Engineer: The target is a DUF5340 domain-containing protein from Cyanophyceae, possibly just one domain of it, and the binder is an antibody Fv.

Target: MKPIPLPSHVHYELLLQLLERKTLAAVEQQPALKEQVQQMIISLRKAFAQQKQLEDICKQTQVSFECRWSLNSVAAPFDESPNIPSQTPSNVNHT

Starting heavy chain (HC) and light chain (LC): VH: QVQLVQSGAEVKKPGASVKVSCKASGYTFTSYYMHWVRQAPGQGLEWIGKIDPENGKTHFNQKFEDRATLTVDRSTSTVYMELSSLRSEDTAVYYCAKEYSFVLAYWGQGTTVTVSS VL: DIQMTQSPSSLSASVGDRVTITCRTSGNIDDFAAWYQQKPGKAPKLLIYNNFILADAVPSRFSGSGSGTDYTLTISSLQPEDFATYYCQHDDLYSYTFGGGTKVEIK

Predicted structure:
Amino acid sequence: MKPIPLPSHVHYELLLQLLERKTLAAVEQQPALKEQVQQMIISLRKAFAQQKQLEDICKQTQVSFECRWSLNSVAAPFDESPNIPSQTPSNVNHT
Amino acid sequence: QVQLVQSGAEVKKPGASVKVSCKASGYTFTSYYMHWVRQAPGQGLEWIGKIDPENGKTHFNQKFEDRATLTVDRSTSTVYMELSSLRSEDTAVYYCAKEYSFVLAYWGQGTTVTVSS
Amino acid sequence: DIQMTQSPSSLSASVGDRVTITCRTSGNIDDFAAWYQQKPGKAPKLLIYNNFILADAVPSRFSGSGSGTDYTLTISSLQPEDFATYYCQHDDLYSYTFGGGTKVEIK
């Protein structure tokens, strides 16, 4: 059974770092914009928490998942390439 | 591997200042807030403030806002915490901590500051 | 500022006991509670953040629960290495507040 594809934890981290350190600073003196950015941060933190809950359920029920950088499968089209010496694809969680 | 290495113990008199350093390695120094937290003997943890190492922007616990200064040296990946007008109640272990996901995931070893007459 | 009231301040327990520690907040914190463990002479160690996310390498006997203004750290079966002081913590995106701590001692 193919692993369930999930976003990389790093994608959440990059978005949250941008919002916290750059976007909030840029709108610091604009209360309405600041409030909207704060809500974006809160929503992303909650979304990340929901993904962690899904991952925990998968671990408890022995359902495999993989965290991806991109929409494309890392292993399927490339690691079966006849141009590269055989390598075993890794089914691991990425961060 | 994230490492935070702090400067050594300090003994100061009331009214003096102390400057504690925290050298970071194992990650992109300018990408995360660095926090400072202290712990008086037998007491709990008390947040002092944080600094963005890229641009020097700070946020402080109001209790420390008029006495604490946070600075960075980006060329050495080092954060400094300076506390002025020291009193005996400032005797504590001072920690630096790297932020991850709005929490203090990695901590320095601590620096003991003793303020005595 | 949101205040965090942690209880109890200390407790005595035996290996194998179920231990619960509570943290009450003066206002809603959107489930952004964190828990830290500290052993004597050591820096604090992150256990749990966002109320229920275990930090890396933290044993599954630790769990967080609660919502709104009431949060709980549970140790389902206390081990010898779990005798320590525990702190809750909250952030408001800018500043940070710790609870007063709970010392877990061997009975």
């Amino acid at each position: 059974m193919k692993p369930i594809p999930l976003p990389s934890h790093v994608h959440y981290e990059l978005l949250l770092q941008l919002l916290e350190r750059k976007t909030l600073a840029a709108v610091e003196q604009q209360p309405a914009l600041k409030e909207q950015v704060q809500q974006m941060i809160i929503s992303l933190r909650k979304a990340f928490a929901q993904q962690k809950q899904l991952e925990d359920i998968c671990k408890q029920t022995q359902v495999s998942f993989e965290c991806r950088w991109s929409l494309n499968s890392v292993a399927a089209p490339f690691d079966e390439s006849p141009n590269i010496p055989s390598q075993t694809p890794s089914n691991v969680n990425h961060t | 591997q994230v490492q935070l290495v702090q400067s050594g113990a300090e003994v100061k008199k009331p009214g003096a200042s102390v400057k504690v350093s925290c050298k970071a390695s194992g990650y992109t120094f300018t990408s995360y807030y660095m926090h400072w937290v202290r712990q008086a003997p037998g007491q709990g943890l008390e947040w002092i403030g944080k600094i963005d190492p890229e641009n020097g922007k700070t946020h402080f616990n109001q209790k420390f806002e008029d006495r604490a200064t946070l600075t960075v040296d980006r060329s050495t990946s080092t954060v400094y915490m300076e506390l002025s007008s020291l009193r005996s109640e400032d005797t504590a272990v001072y920690y630096c901590a790297k932020e991850y996901s709005f929490v203090l995931a990695y901590w320095g070893q601590g620096t003991t500051v003793t303020v005595s007459s | 500022d949101i205040q965090m009231t942690q209880s109890p301040s200390s407790l005595s327990a035996s290996v194998g006991d179920r231990v619960t520690i509570t943290c009450r907040t003066s206002g809603n914190i959107d489930d952004f509670a964190a828990w830290y463990q500290q052993k004597p002479g050591k820096a604090p160690k992150l256990l749990i953040y966002n109320n229920f996310i275990l930090a890396d390498a933290v044993p599954s006997r630790f769990s967080g629960s609660g919502s709104g203004t009431d949060y709980t750290l549970t140790i389902s079966s206390l081990q010898p290495e779990d005798f320590a002081t525990y702190y809750c913590q909250h952030d408001d995106l800018y500043s940070y507040t710790f609870g007063g701590g709970t010392k877990v001692e061997i009975k």

What is the site like?

Analyst: It is mostly helical, mixing charged residues such as Glu20, Arg21 and Arg45 with hydrophobic ones such as Leu16, Ile41 and Phe48. Numbering is sequential along each chain, and residues without HC or LC are the target's. All structures and binding effects here are computed rather than measured.

Engineer: Each trial is compared with the parent sequence, the best design so far. What does HC Y33F do?

Analyst: HC Tyr33 rests against Glu20 and Arg21. Predicted binding is about the same, so the parent sequence stays. Phenylalanine keeps both contacts, suggesting the hydroxyl adds little.

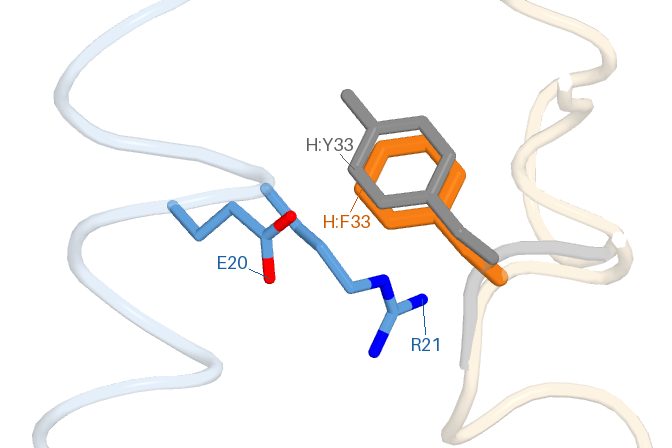
HC Y33F beside Glu20 and Arg21, with the old side chain gray, the new one orange and target residues blue. Only one of the repeated predictions is pictured each time, with dashes for its possible hydrogen bonds; a bond that most other predictions lack is treated as absent in the text.

Engineer: And LC L93A?

Analyst: LC Leu93 lies against Gln38 and Ile41. The calculation shows no real preference. Alanine only grazes the target, but new hydrogen bonds from LC Asp92 to Gln38 and LC Tyr94 to Leu24 may compensate.

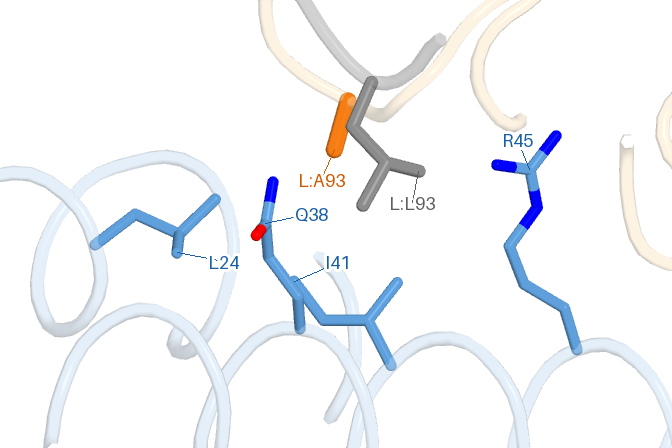
LC L93A with Leu24, Gln38, Ile41 and Arg45.

Engineer: What about HC Y100H with HC F102D?

Analyst: HC Tyr100 touches Glu13, while HC Phe102 contacts Leu16, Glu20, Ile41 and Arg45. The pair is predicted to impair binding greatly, and no reliable pose emerges. Aspartate among hydrophobic residues and beside Glu20 is plausibly costly, though neither mutation is tested alone.

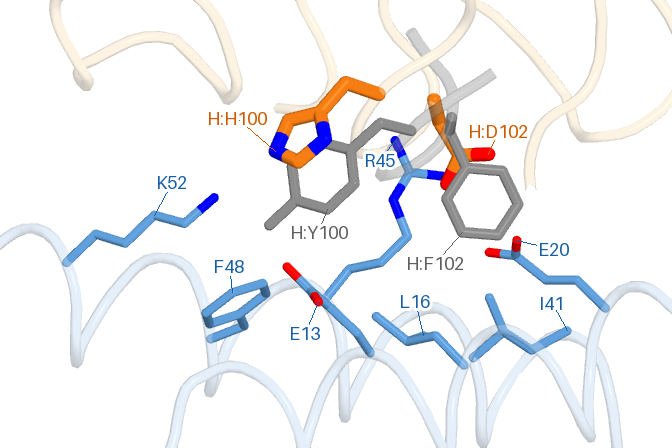
HC Y100H and F102D with Glu13, Leu16, Glu20, Ile41 and Arg45.

Engineer: How does HC Y32I fare?

Analyst: HC Tyr32 hydrogen-bonds to Glu13 and leans on it and Gln17. Predicted binding hardly moves. Isoleucine keeps only the Gln17 contact, so the hydrogen bond seems dispensable.

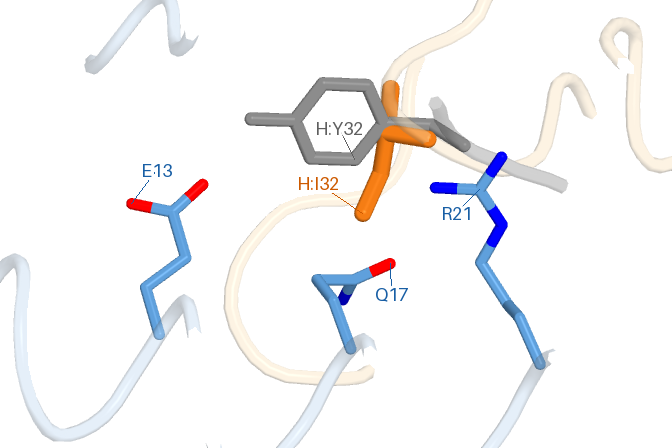
HC Y32I with Glu13, Gln17 and Arg21.

Engineer: Next is HC E99Y.

Analyst: HC Glu99 sits near the like-charged Glu20. Its replacement is strongly disfavored by the calculation. Tyrosine hydrogen-bonds to Glu20 and Arg45, but the pose shifts, and Glu20 loses its salt bridge to HC Lys50 and its packing with HC Tyr33 and HC Phe102. The ring probably displaces better interactions than it makes.

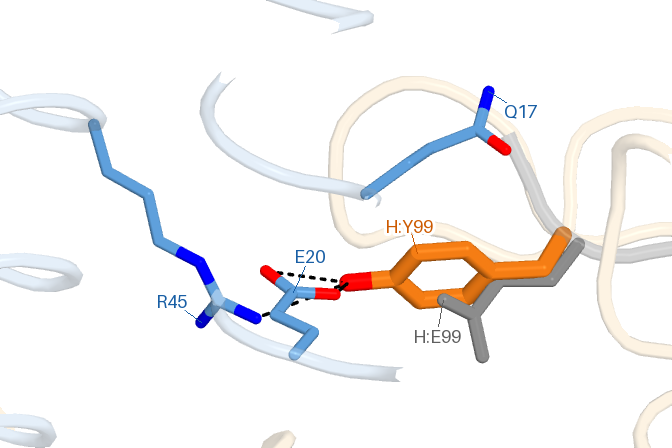
HC E99Y with Gln17, Glu20 and Arg45.

Engineer: What happens with HC S101F?

Analyst: HC Ser101 only brushes Arg45. The mutation is predicted to improve binding and joins the parent sequence. Phenylalanine nestles against Tyr12, Glu13, Leu16 and Phe48. Covering this largely hydrophobic patch likely outweighs the contacts lost between HC Tyr100 and Glu13 and between LC Phe52 and Gln53.

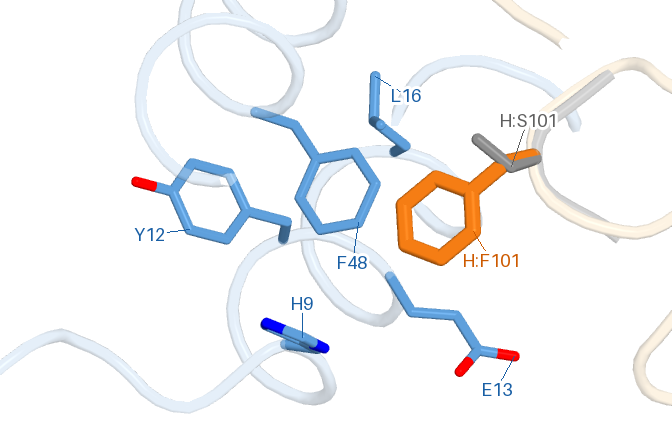
HC S101F with Tyr12, Glu13, Leu16 and Phe48.

Engineer: And HC F102M together with LC L93M?

Analyst: HC Phe102 touches Leu16, Glu20, Ile41 and Arg45, and LC Leu93 touches Gln38, Ile41 and Arg45. Predicted binding is stronger, and both are carried forward. HC Met102 gives up Leu16 but keeps the rest, while LC Met93 trades Arg45 for Leu24 and Ile42. Flexible, nonpolar methionines may fit better around Ile41, but the credit belongs to the pair.

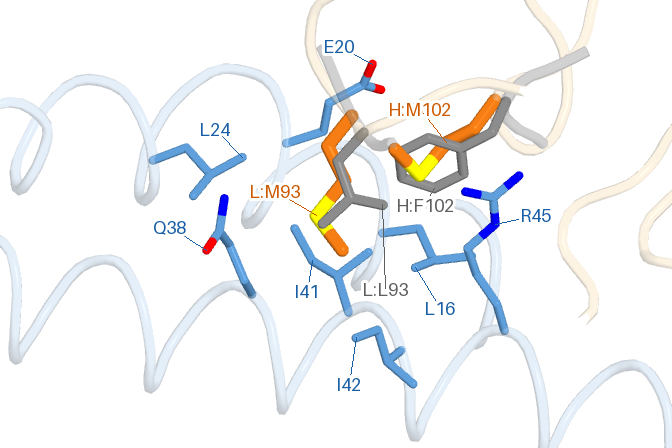
HC F102M and LC L93M with Leu16, Glu20, Leu24, Gln38, Ile41, Ile42 and Arg45.

Engineer: What does HC K50D do?

Analyst: HC Lys50 forms a salt bridge with Glu20. With aspartate, predicted binding is far weaker. It finds no stable partner, HC Tyr33 leaves Glu20, and HC Glu54 loses its bridge to Arg21. The reversal probably turns attraction into repulsion where Glu20 and HC Glu99 already concentrate negative charge.

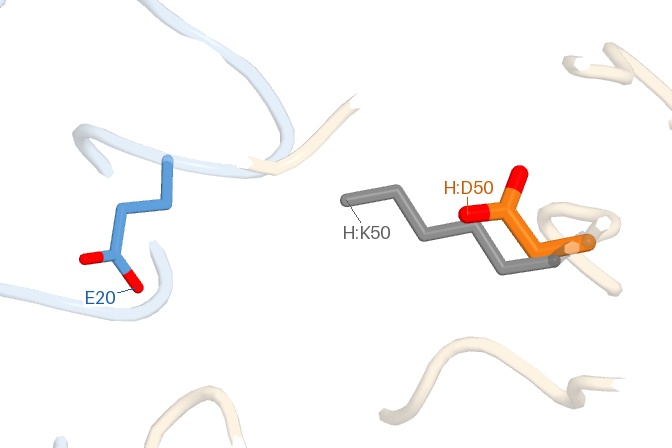
HC K50D with Glu20.

Engineer: How about LC Y49G?

Analyst: LC Tyr49, a framework residue, packs against Phe48. Removing its side chain is predicted to impair binding. Glycine makes no lasting contact, and LC Asn50 loses a hydrogen bond to the Arg45 backbone. New contacts around Glu28 apparently cannot replace that support.

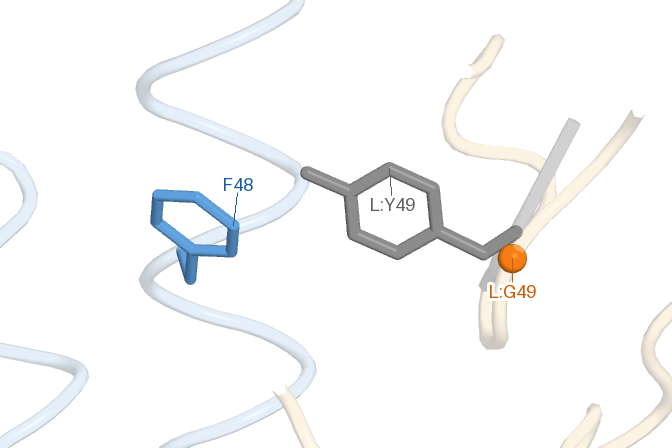
LC Y49G with Phe48.

Engineer: And HC S31T?

Analyst: HC Ser31 hydrogen-bonds to Arg21 through its backbone. The mutation is neutral in the calculation. Threonine keeps that bond, which needs no particular side chain.

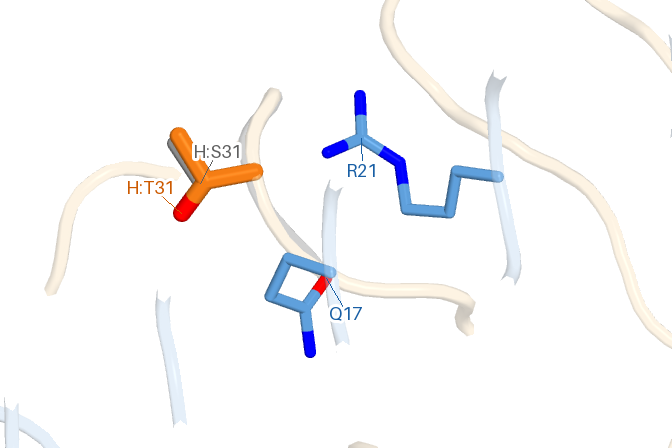
HC S31T with Gln17 and Arg21.

Engineer: What comes of LC D91E with LC Y94I?

Analyst: LC Asp91 has a salt bridge to Arg45, and LC Tyr94 lies on Leu24 and Lys34. The combination is disfavored by the calculation. Glutamate keeps the bridge, but isoleucine scarcely reaches either of tyrosine's partners, and LC Tyr49 leaves Phe48. Lost packing may be responsible, though the two effects cannot be separated.

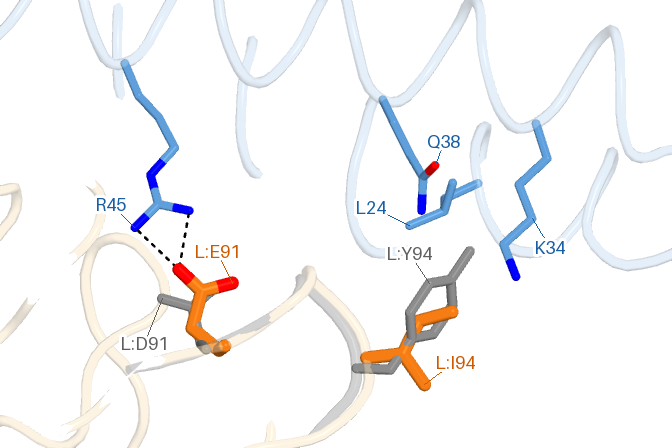
LC D91E and Y94I with Leu24, Lys34, Gln38 and Arg45.

Engineer: What if HC E99Y is paired with HC F101N?

Analyst: HC Glu99 is near Glu20, and HC Phe101 covers Tyr12, Glu13, Leu16 and Phe48. Predicted binding is much weaker. Tyrosine again hydrogen-bonds to Glu20 while the HC Lys50 bridge disappears, and asparagine just skims Phe48. Both plausibly hurt, but HC E99Y was strongly disfavored by itself, so asparagine's share is unknown.

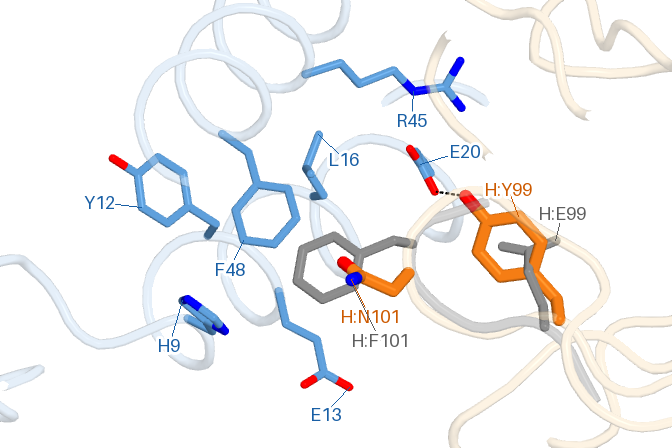
HC E99Y and F101N with Tyr12, Glu13, Leu16, Glu20, Arg45 and Phe48.

Engineer: And HC Y32L with LC D91W?

Analyst: HC Tyr32 contacts Glu13 and Gln17, while LC Asp91 pairs with Arg45. Together the mutations are predicted to impair binding severely, leaving no trustworthy pose. Since HC position 32 tolerated isoleucine, I suspect the bulky tryptophan, which cannot form the salt bridge, but this trial does not isolate it.

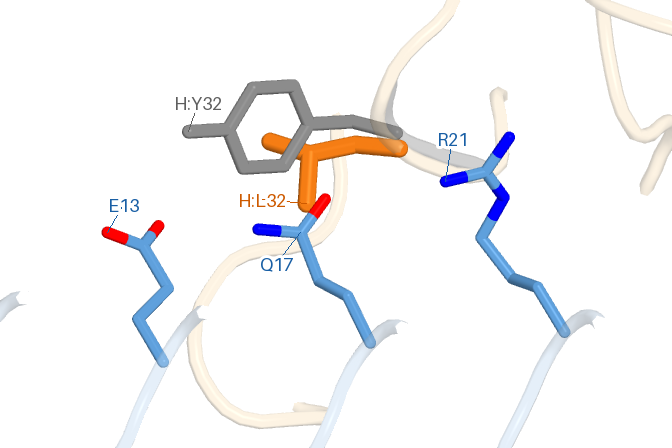
HC Y32L, laid onto the earlier design's pose, with Glu13, Gln17 and Arg21.

Engineer: What about HC Y32V alone?

Analyst: This also replaces the tyrosine that touches Glu13 and Gln17. Predicted binding is essentially unchanged. Like isoleucine, valine holds only Gln17, again suggesting the ring is optional.

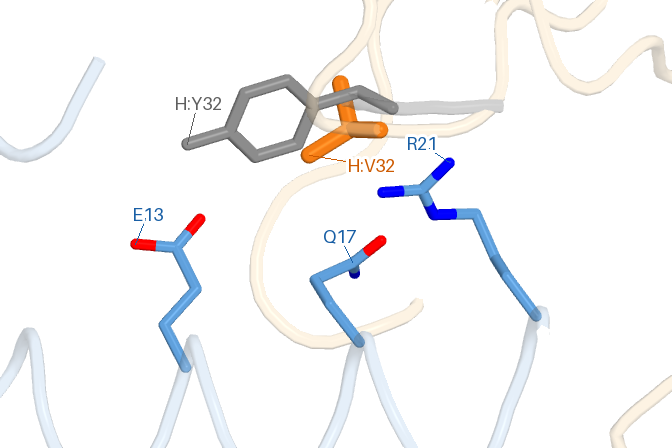
HC Y32V with Glu13, Gln17 and Arg21.

Engineer: How does LC F32L fare?

Analyst: LC Phe32 sits against Ile42 and Arg45. The calculation favors leucine, which enters the parent sequence. It has the same partners, so its own contacts do not explain the gain. The smaller side chain may let the nearby loop settle: LC Asp92 gains a backbone hydrogen bond to Gln38, and LC Tyr94 bonds to the Leu24 backbone and touches Glu28.

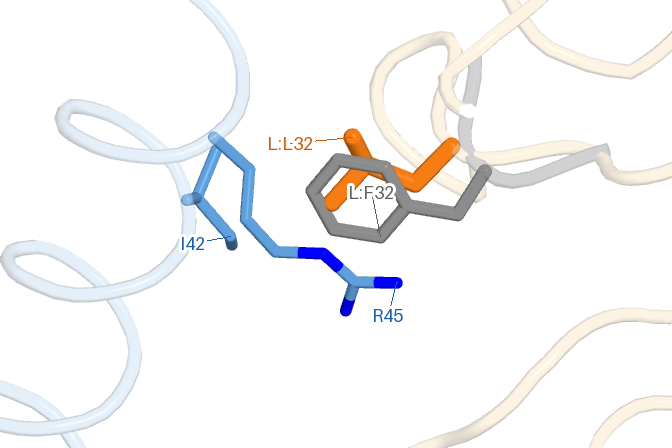
LC F32L with Ile42 and Arg45.

Engineer: And HC Y33N?

Analyst: HC Tyr33 still rests on Glu20 and Arg21. Predicted binding stays level, so tyrosine remains. Asparagine touches Arg21 and hydrogen-bonds to Glu20, perhaps making up for the lost ring.

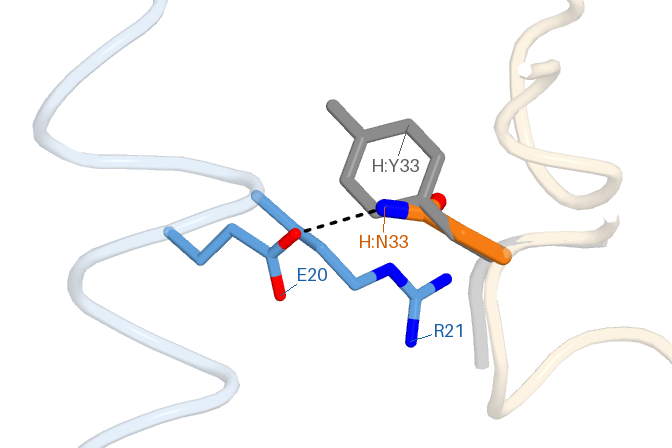
HC Y33N with Glu20 and Arg21.

Engineer: What does HC S31D do?

Analyst: HC Ser31 binds Arg21 through its backbone. The calculation neither favors nor disfavors aspartate, and serine stays. The backbone bond persists with no added salt bridge, so the side chain seems to matter little.

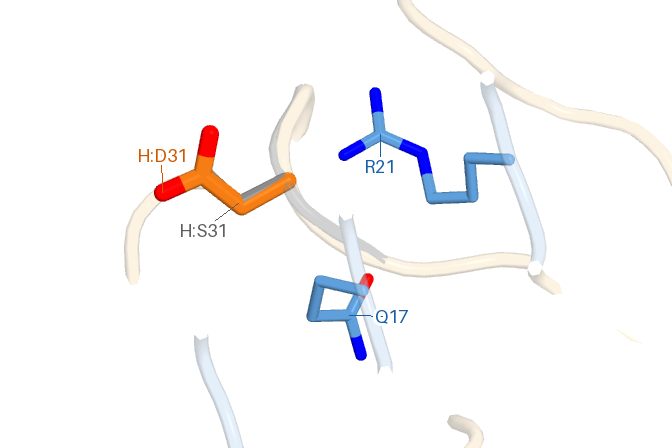
HC S31D with Gln17 and Arg21.

Engineer: Which design is best overall?

Analyst: The one carrying HC S101F, HC F102M, LC L93M and LC F32L. Its predicted binding is far stronger than the starting design's, and its interface is modelled with confidence.

Final design: VH: QVQLVQSGAEVKKPGASVKVSCKASGYTFTSYYMHWVRQAPGQGLEWIGKIDPENGKTHFNQKFEDRATLTVDRSTSTVYMELSSLRSEDTAVYYCAKEYFMVLAYWGQGTTVTVSS VL: DIQMTQSPSSLSASVGDRVTITCRTSGNIDDLAAWYQQKPGKAPKLLIYNNFILADAVPSRFSGSGSGTDYTLTISSLQPEDFATYYCQHDDMYSYTFGGGTKVEIK

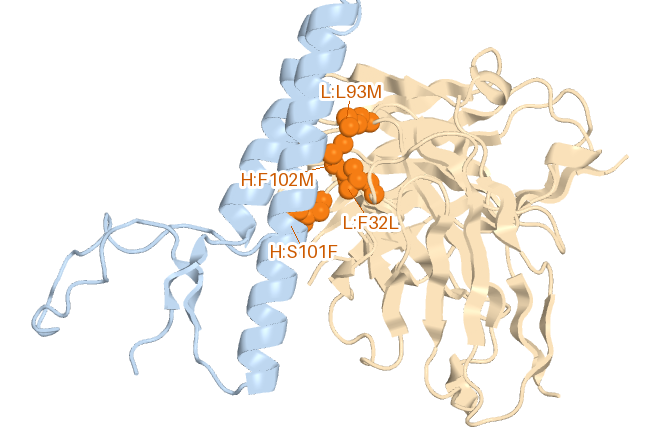
The whole final complex, with the target pale blue, the binder pale orange and side chains that differ from the start as orange spheres.

Engineer: So what does this target want from a binder?

Analyst: The predictions favor nonpolar packing alongside matched charges. They favor an aromatic ring at HC 101 over Tyr12, Leu16 and Phe48, with LC Tyr49 also on Phe48. Around Ile41 and Ile42, they prefer the methionine pair at HC 102 and LC 93, and leucine over phenylalanine at LC 32.

They support keeping HC Lys50 opposite Glu20 and, on evidence from paired mutations only, an acid at LC 91 for Arg45 and tyrosine at LC 94. HC Asp52 and HC Glu54 bridge to Arg21, and HC Lys57 to Glu28, though these go untested. HC positions 31 to 33 tolerate every single mutation tried, with no predicted gain.

The calculation argues against reversing the charge at HC 50, stripping the ring from LC 49 and, less certainly, putting an acid at HC 102. It also disfavors tyrosine at HC 99, where removing an apparent charge repulsion comes at the cost of the salt bridge to Glu20.